The target is a bacterial STAS/SEC14 domain-containing protein, or possibly one domain of it. Its binding site is largely helical, mixing small and nonpolar side chains with charged ones, and takes in a few loop residues.

Target sequence: MSVIRVEAQLTPGQLLEAVAQLPRSELKRFAEKVLALVPRQDRGRLSRTESSLLKKINQGVPEDLQARFDALVAKRQIGDLAAAEHDELLSLTEQLEALDAKRVGYLAELARYRRTSLPDLMTELGIKQPPYA

Starting antibody Fv: VH: DVQLQESGPSLVKPSQTLSLTCSVTGDSGNSNLLSWIRKFPGNRLEYMGYVLYGGNAFYNPSLKSRISITRDTSKNQYYLDLNSVTTEDTATYYCANMFLDYWGQGTLVTVSA VL: DIVLTQSPATLSVTPGNSVSLSCRASQSVDNAVHWYQQKSHESPRLLIKYATERMSGIPSRFRGRGRGTRFRLSINSVETEDFGMYFCQQSYDTPRTFGGGTKLEIK

Predicted structure:
Amino acid sequence: MSVIRVEAQLTPGQLLEAVAQLPRSELKRFAEKVLALVPRQDRGRLSRTESSLLKKINQGVPEDLQARFDALVAKRQIGDLAAAEHDELLSLTEQLEALDAKRVGYLAELARYRRTSLPDLMTELGIKQPPYA
Amino acid sequence: DVQLQESGPSLVKPSQTLSLTCSVTGDSGNSNLLSWIRKFPGNRLEYMGYVLYGGNAFYNPSLKSRISITRDTSKNQYYLDLNSVTTEDTATYYCANMFLDYWGQGTLVTVSA
Amino acid sequence: DIVLTQSPATLSVTPGNSVSLSCRASQSVDNAVHWYQQKSHESPRLLIKYATERMSGIPSRFRGRGRGTRFRLSINSVETEDFGMYFCQQSYDTPRTFGGGTKLEIK
């Protein structure tokens, strides 16, 4: 069998059109070779890496942390915040900001894993921008 | 191309604050998420933390009471402050993007009396 | 923290021979392990991401494999430009951690 080498730039669609012209037996063999290039676990299934990232991304703010933060904010709004409570509110704010940074870090890693941008991933996941103070 | 360059003092006395600057030049879609990493004598690497576009940072828990990572968007610069240093903080300090595929050249900081 | 243990600490090799470097994680990290090369007086260079994916421009003689807790970096037909330090790094959980490194040196 003679082989002729041709250098060309082809879109995936053009490659598919060429491959579709193969006899059925060769087309089946070619398709199995193409599938072998793709890791078996990423065809519509979440890898353990993706599942772990999604679990961490969907981990909410601890309910007691959020409730205490909200209570202190309400006291500040009516001028009823003691000095120790002001220090506590600052600490809670730092904790919430660190959790946000951690969540965005997981989102960015998932975007890297899926070879997409962070904004596109957030749109795909239906995630709004988090509110900031 | 993205280029990262660390700068700051090469010698810091114990108990002082180590302060470094990372200057970013060039264009990368992901260069605005910046990490700090250090390499100790003996080749141990430690991921110190990162800062996000909005200024929020995540720190390695081993450093959390001593570390601050900030940015100045007008200067395209990122800052590392490490408080209360000891000789065990002697290391080469690198800045890098979040995924560690673009690194600065590194700067050696020696903590010595 | 997830501990990555690299072995051996040092490999001496004659150019043209093949080597395999080991990285073991203290718990499963799935495929979230990345390999770096650091030559003398240079910054680390990412070779392979997610255990097996070579970065653009990395020669095909570098091959990564593994999943779970055991990972290996193979270098077929080592060239003189390949000697230096090699590190594995995990991004499965925070904080990100590195292995202790393997020094590849010319025999």
């Amino acid at each position: 069998m003679s082989v002729i080498r041709v250098e060309a730039q082809l879109t995936p669609g053009q490659l598919l059109e060429a491959v579709a012209q193969l006899p059925r037996s060769e087309l089946k063999r070619f398709a199995e070779k193409v599938l072998a290039l793709v890791p078996r676990q990423d065809r519509g299934r979440l890898s353990r890496t993706e599942s772990s990232l999604l679990k961490k991304i969907n981990q909410g703010v601890p309910e007691d942390l959020q409730a205490r933060f909200d209570a202190l904010v309400a006291k500040r709004q009516i001028g009823d915040l003691a000095a120790a409570e002001h220090d506590e509110l600052l600490s809670l704010t730092e904790q919430l900001e660190a959790l946000d940074a951690k969540r965005v870090g997981y989102l960015a890693e998932l975007a890297r894993y899926r070879r997409t941008s962070l904004p596109d991933l957030m749109t795909e996941l239906g995630i709004k921008q988090p509110p900031y103070a | 191309d993205v280029q990262l360059q660390e700068s700051g003092p090469s010698l810091v006395k114990p108990s002082q604050t180590l302060s470094l600057t990372c200057s970013v030049t060039g264009d990368s879609g992901n260069s605005n998420l910046l990490s700090w990493i250090r390499k100790f004598p003996g080749n141990r690497l430690e991921y110190m933390g990162y800062v996000l576009y909005g200024g929020n940072a995540f720190y390695n828990p081993s450093l959390k009471s001593r570390i601050s990572i900030t940015r100045d968007t007008s200067k395209n610069q990122y800052y590392l402050d490490l408080n209360s240093v000891t000789t065990e903080d002697t290391a080469t300090y690198y800045c890098a993007n979040m995924f560690l595929d673009y690194w600065g050249q590194g700067t050696l900081v020696t903590v010595s009396a | 923290d997830i501990v990555l243990t690299q072995s051996p600490a040092t490999l001496s090799v004659t150019p043209g021979n093949s080597v395999s470097l080991s990285c073991r994680a203290s718990q499963s990290v799935d495929n979230a392990v990345h390999w770096y090369q650091q030559k003398s007086h240079e910054s680390p260079r990412l070779l392979i991401k997610y255990a097996t994916e070579r970065m653009s421009g990395i020669p095909s003689r570098f091959r990564g494999r593994g999943r779970g807790t055991r990972f290996r970096l193979s270098i077929n037909s080592v060239e003189t430009e390949d000697f230096g330090m090699y590190f594995c790094q995990q991004s499965y959980d925070t904080p990100r951690t590195f292995g202790g490194g393997t020094k590849l040196e010319i025999k």

No binding measurements enter this account: every structure and outcome is a prediction. Binder residues are marked HC (heavy chain) or LC (light chain) and numbered sequentially along each chain; unmarked residues belong to the target. Each step alters the incumbent, the best design so far.

The first step puts glutamate in place of LC Asp30, in CDR-L1, which rests against Arg48 and Thr49 and hydrogen-bonds to the backbone and side chain of Thr49. The design ranks about the same, and the incumbent stays. The longer acid keeps only the Arg48 contact, suggesting that those hydrogen bonds count for little.

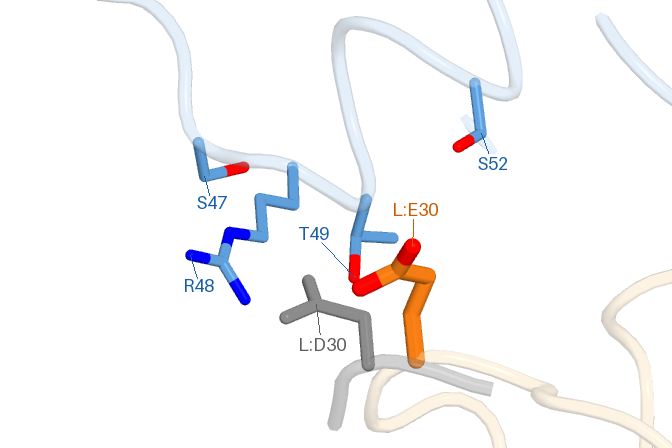
Glutamate (orange) in place of LC Asp30 (gray), with target residues Arg48, Thr49 and Ser52 in blue. In every panel, a dashed line is a polar contact in that particular model; the text counts only contacts that most of the models share.

Next comes isoleucine in place of HC Leu52, a CDR-H2 residue lying against Ala101 and Val104. By the model, this design is more likely to bind, and it becomes the incumbent. Isoleucine touches the same two residues, so the contacts do not explain the gain; branching nearer the backbone may fit this nonpolar patch better.

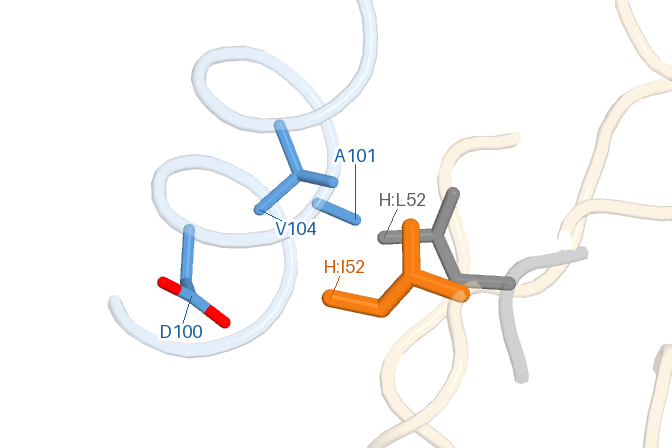
Isoleucine in place of HC Leu52, with Asp100, Ala101 and Val104.

In CDR-L3, glycine is tried in place of LC Ser91, which hydrogen-bonds to Glu109. The variant ranks worse and is dropped. Glycine scarcely reaches Glu109, so the carboxylate loses a partner, and the loop may also become more flexible.

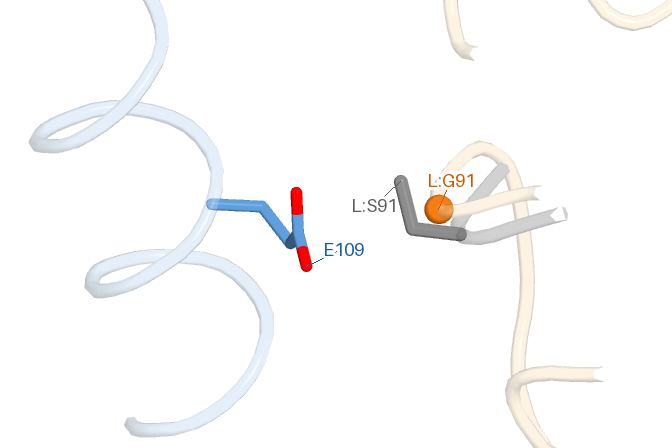
Glycine in place of LC Ser91, with Glu109.

The fourth step pairs tryptophan in place of HC Tyr50 with phenylalanine in place of HC Met98, in CDR-H3. The tyrosine covers Ala101 and Gly105 and hydrogen-bonds to the Ala101 backbone; the methionine touches Gly105. The pair comes out ahead in the prediction and is kept. Tryptophan retains the hydrogen bond and the Gly105 contact, while phenylalanine spans Gly105 and Ala108. Elsewhere, HC Asp101 gains a salt bridge to Arg112. Small helix residues leave room for flat rings, a plausible reason, though neither substitution can be credited alone.

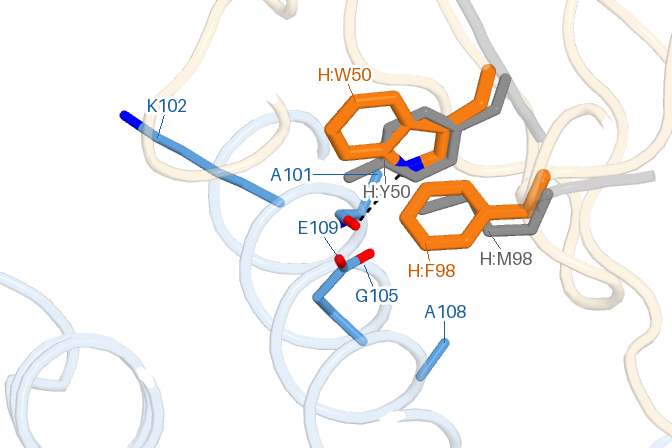
Tryptophan in place of HC Tyr50 and phenylalanine in place of HC Met98, with Ala101, Gly105 and Ala108.

Tyrosine then returns in place of HC Trp50, alongside leucine in place of HC Phe58, whose ring leans on Lys102. This combination ranks better and takes over as incumbent. Tyrosine again covers both Ala101 and Gly105, and leucine reaches Ala98 as well as Lys102. Broader nonpolar contact may account for the gain, and tryptophan is evidently dispensable.

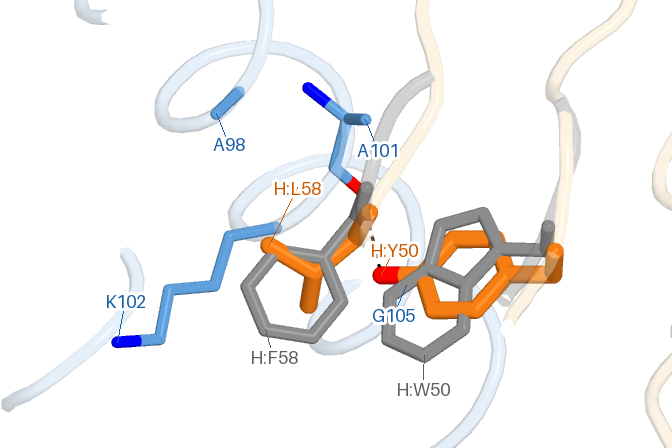
Tyrosine in place of HC Trp50 and leucine in place of HC Phe58, with Ala98, Ala101, Lys102 and Gly105.

The sixth step combines leucine in place of HC Phe98, now touching Gly105, Ala108 and Glu109, with glutamate in place of LC Asp93, a salt-bridge partner of Lys56. The model finds the result less likely to bind, and it is discarded. Leucine contacts only Gly105, and glutamate finds no lasting partner. Either loss could be responsible.

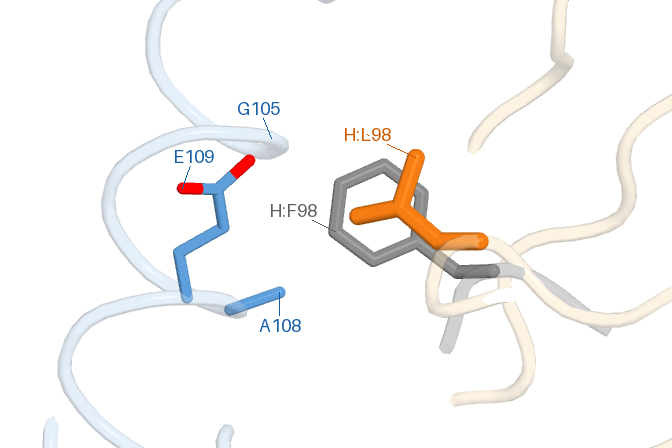
Leucine in place of HC Phe98, with Gly105, Ala108 and Glu109.

Leucine in place of HC Phe98 is also tried with phenylalanine in place of LC Tyr50, a CDR-L2 residue that hydrogen-bonds to Glu109 and lies against Arg112 and Tyr113. This design falls far behind in the prediction, leaving the incumbent unchanged. The binder shifts on the target, leucine only grazes the helix, and phenylalanine keeps just Tyr113. Two setbacks sharing the leucine suggest that HC position 98 prefers a ring, although neither isolates it.

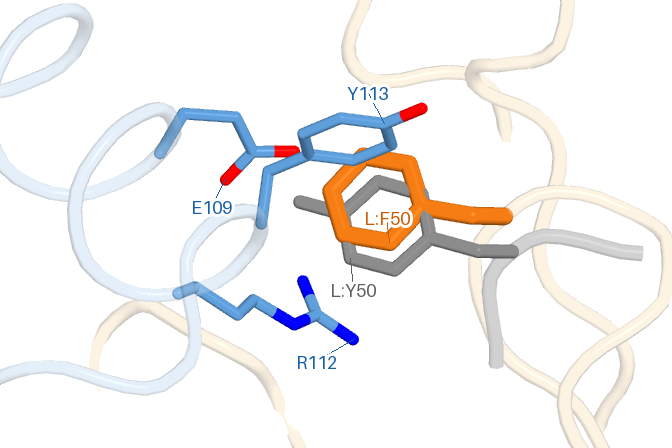
Phenylalanine in place of LC Tyr50, with Glu109, Arg112 and Tyr113.

Step eight takes tryptophan in place of HC Tyr50, on Ala101 and Gly105, and lysine in place of LC Ser91, here only marginally in contact with Glu109. It ranks far worse and is set aside. Tryptophan preserves the tyrosine's contacts and lysine forms a salt bridge to Glu109, but several other light-chain contacts disappear. Since tryptophan was tolerated earlier, lysine is the likelier cause, perhaps crowding a carboxylate that LC Arg96 already serves.

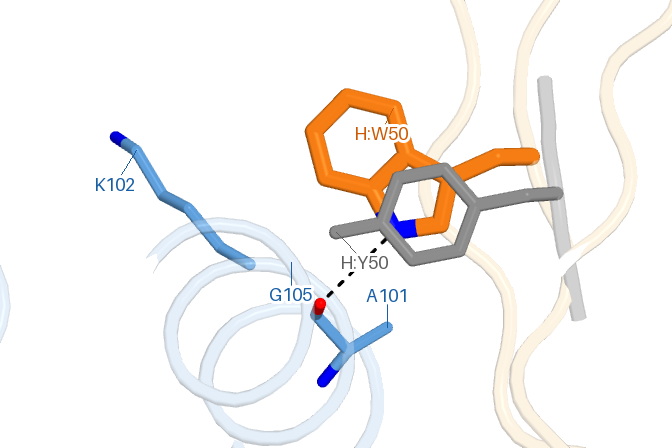
Tryptophan in place of HC Tyr50, with Ala101, Lys102 and Gly105.

Back in CDR-L1, leucine goes in place of LC Ala32, which only brushes Thr49. The design is more likely to bind, by the model, and is the new incumbent. Leucine reaches Thr49, Leu53 and Glu109, probably filling a gap between target helices that alanine leaves open. LC Asp30 trades its hydrogen bonds to Thr49 for one to Ser52.

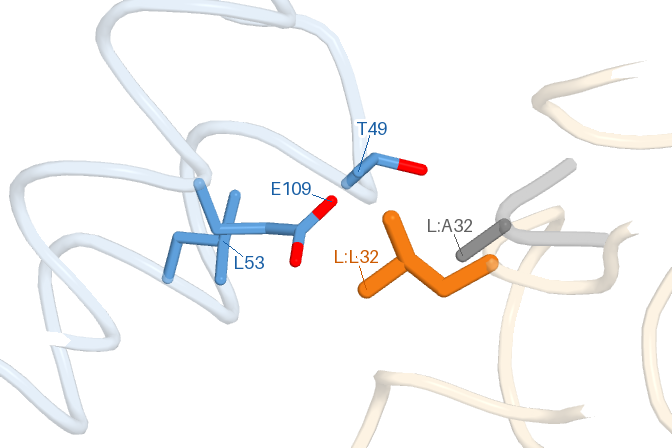
Leucine in place of LC Ala32, with Thr49, Leu53 and Glu109.

The tenth step joins phenylalanine in place of HC Tyr53, which touches the loop residues Gln129 and Tyr132, with tyrosine in place of LC Thr94, which touches Lys102. The prediction is level, so neither is adopted. Phenylalanine keeps only Tyr132, while the new tyrosine adds Tyr106. The effects may cancel, or both may be small.

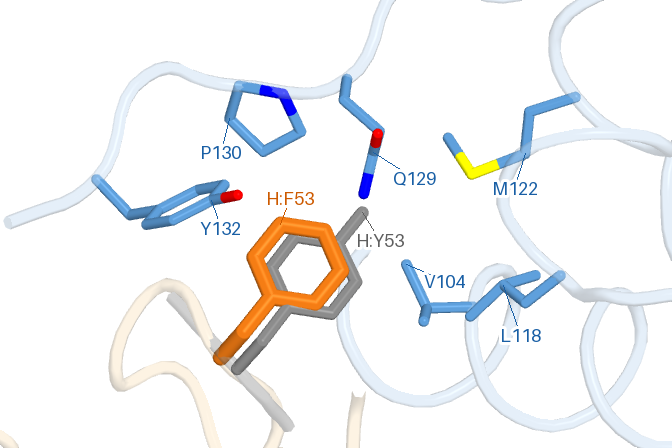
Phenylalanine in place of HC Tyr53, with Gln129, Pro130 and Tyr132.

Aspartate follows in place of LC Tyr92, which lies against Lys56 and hydrogen-bonds to it through its own backbone. The ranking hardly moves, and the incumbent holds. Aspartate keeps that bond, adds a backbone bond to Tyr106 and forms a salt bridge with Lys56, but LC Asp93 loses its links to both. One acid seems simply to displace the other.

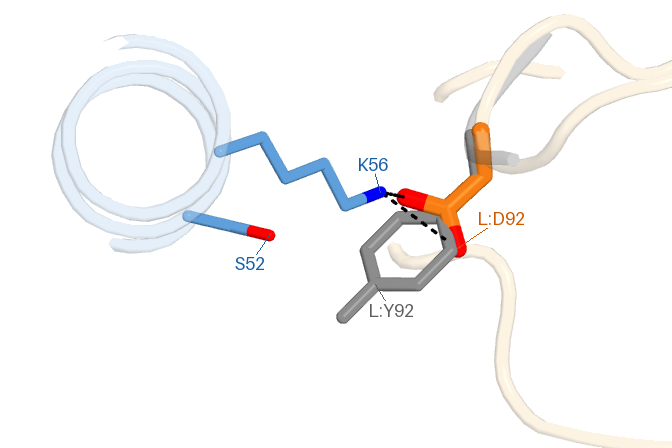
Aspartate in place of LC Tyr92, with Ser52 and Lys56.

Phenylalanine in place of HC Tyr53, the neighbor of Gln129 and Tyr132, is now tested alone. It comes out neither ahead nor behind and is not retained. The ring contacts Val104, Pro130 and Tyr132, so the hydroxyl appears unimportant here.

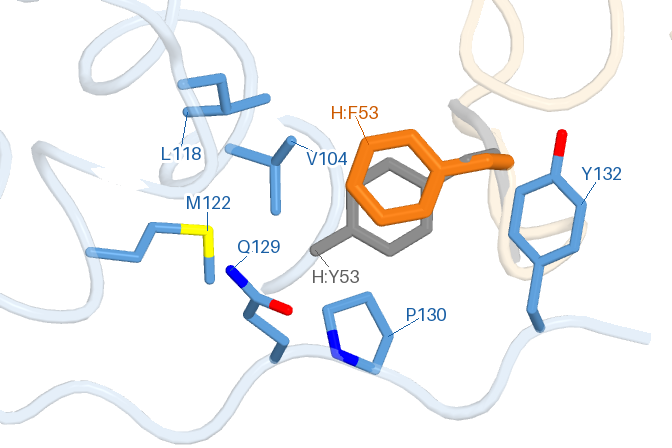
Phenylalanine in place of HC Tyr53, with Val104, Pro130 and Tyr132.

Step thirteen revisits glutamate in place of LC Asp30, which by now forms a salt bridge with Arg48, touches Thr49 and hydrogen-bonds to Ser52. Predicted binding is essentially unchanged, and aspartate stays. Glutamate reproduces all three interactions, so either length of acid seems to fit.

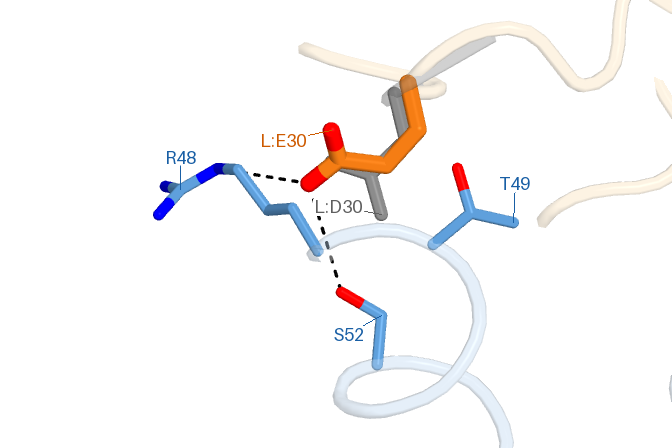
Glutamate in place of LC Asp30, with Arg48, Thr49 and Ser52.

Next, asparagine in place of HC Leu33 accompanies histidine in place of HC Tyr50. The CDR-H1 leucine skims Val104, Ala108 and Leu118; the tyrosine covers Ala101 and Gly105 and bonds to the Ala101 backbone. By the model, the variant is far less likely to bind, and it is rejected. Neither new residue holds a steady contact, and the binder moves. Polar side chains probably suit this nonpolar face poorly, though their shares of the loss cannot be separated.

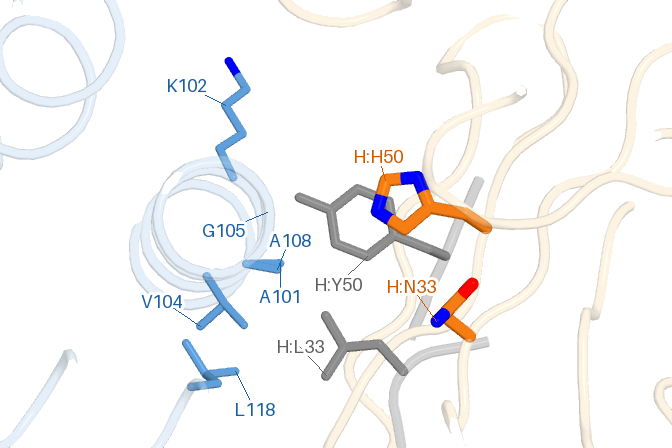
Histidine in place of HC Tyr50 and asparagine in place of HC Leu33, with Ala101, Val104, Gly105, Ala108 and Leu118.

The fifteenth step sets aspartate in place of LC Tyr50, the partner of Glu109, Arg112 and Tyr113, and serine in place of LC Thr94, on Lys102. The design ranks on a par with the incumbent, which stands. Aspartate forms a salt bridge with Arg112 and still touches Tyr113, but sits near the like charge of Glu109, while HC Asp101 loses its own bridge to Arg112. Serine makes only faint contact. Gains and losses may balance, and the tyrosine's hydrogen bond appears not to be essential.

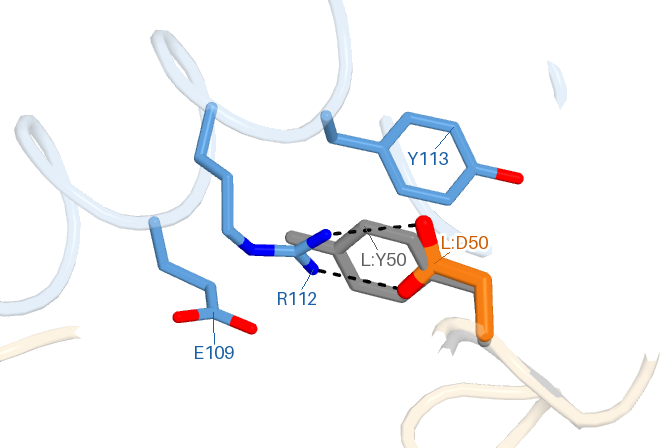
Aspartate in place of LC Tyr50, with Glu109, Arg112 and Tyr113.

Tyrosine in place of LC Thr94, beside Lys102, is then tried by itself. The prediction shows no real difference, and threonine remains. The ring adds contact with Tyr106, but extra surface here seems to bring little.

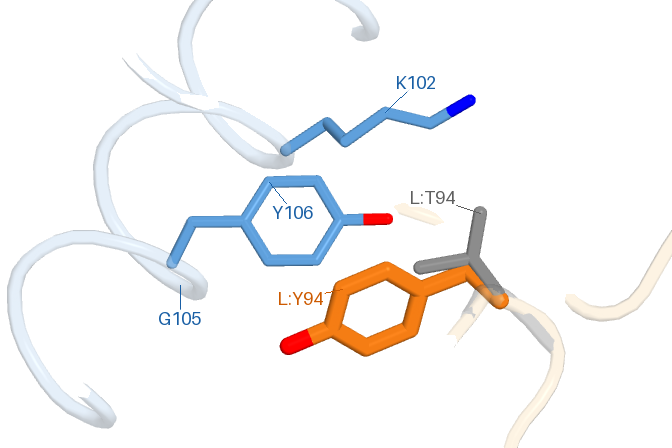
Tyrosine in place of LC Thr94, with Lys102, Gly105 and Tyr106.

The best design overall is that of step nine, carrying HC Ile52, HC Leu58, HC Phe98 and LC Leu32. It ranks far better than the start, and its interface is predicted with confidence.

Final design: VH: DVQLQESGPSLVKPSQTLSLTCSVTGDSGNSNLLSWIRKFPGNRLEYMGYVIYGGNALYNPSLKSRISITRDTSKNQYYLDLNSVTTEDTATYYCANFFLDYWGQGTLVTVSA VL: DIVLTQSPATLSVTPGNSVSLSCRASQSVDNLVHWYQQKSHESPRLLIKYATERMSGIPSRFRGRGRGTRFRLSINSVETEDFGMYFCQQSYDTPRTFGGGTKLEIK

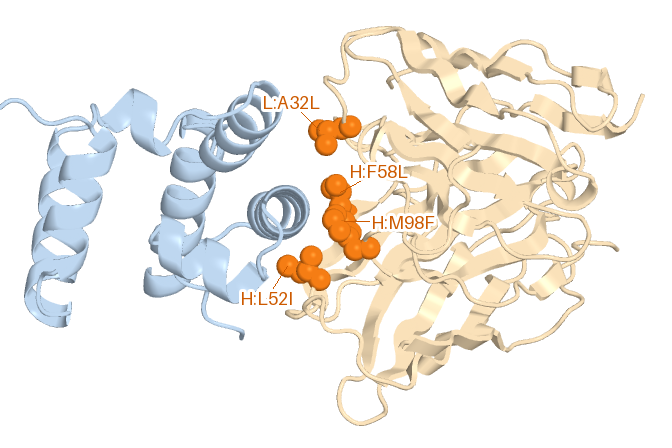
The final complex, with the target pale blue, the binder pale orange and side chains that differ from the start as orange spheres.

Against this target, the predictions favor close nonpolar cover of the helix face from Ala98 to Ala108. That means a large aromatic at HC position 50 that can bond to the Ala101 backbone, isoleucine at HC 52 and probably phenylalanine at HC 98, with leucine fitting well at HC 58. They also favor leucine at LC 32, reaching toward Leu53, and serine at LC 91, beside Glu109. Around this core, LC Arg96 pairs with Glu109, and binder acids meet Arg48, Lys56, Arg112 and Arg115; added acids tend merely to displace existing ones. LC positions 30, 92 and 94 and HC position 53 tolerate the substitutions tried. The changes to avoid are glycine at LC 91 and, on the evidence of paired substitutions only, lysine there, leucine at HC 98, and asparagine at HC 33 with histidine at HC 50.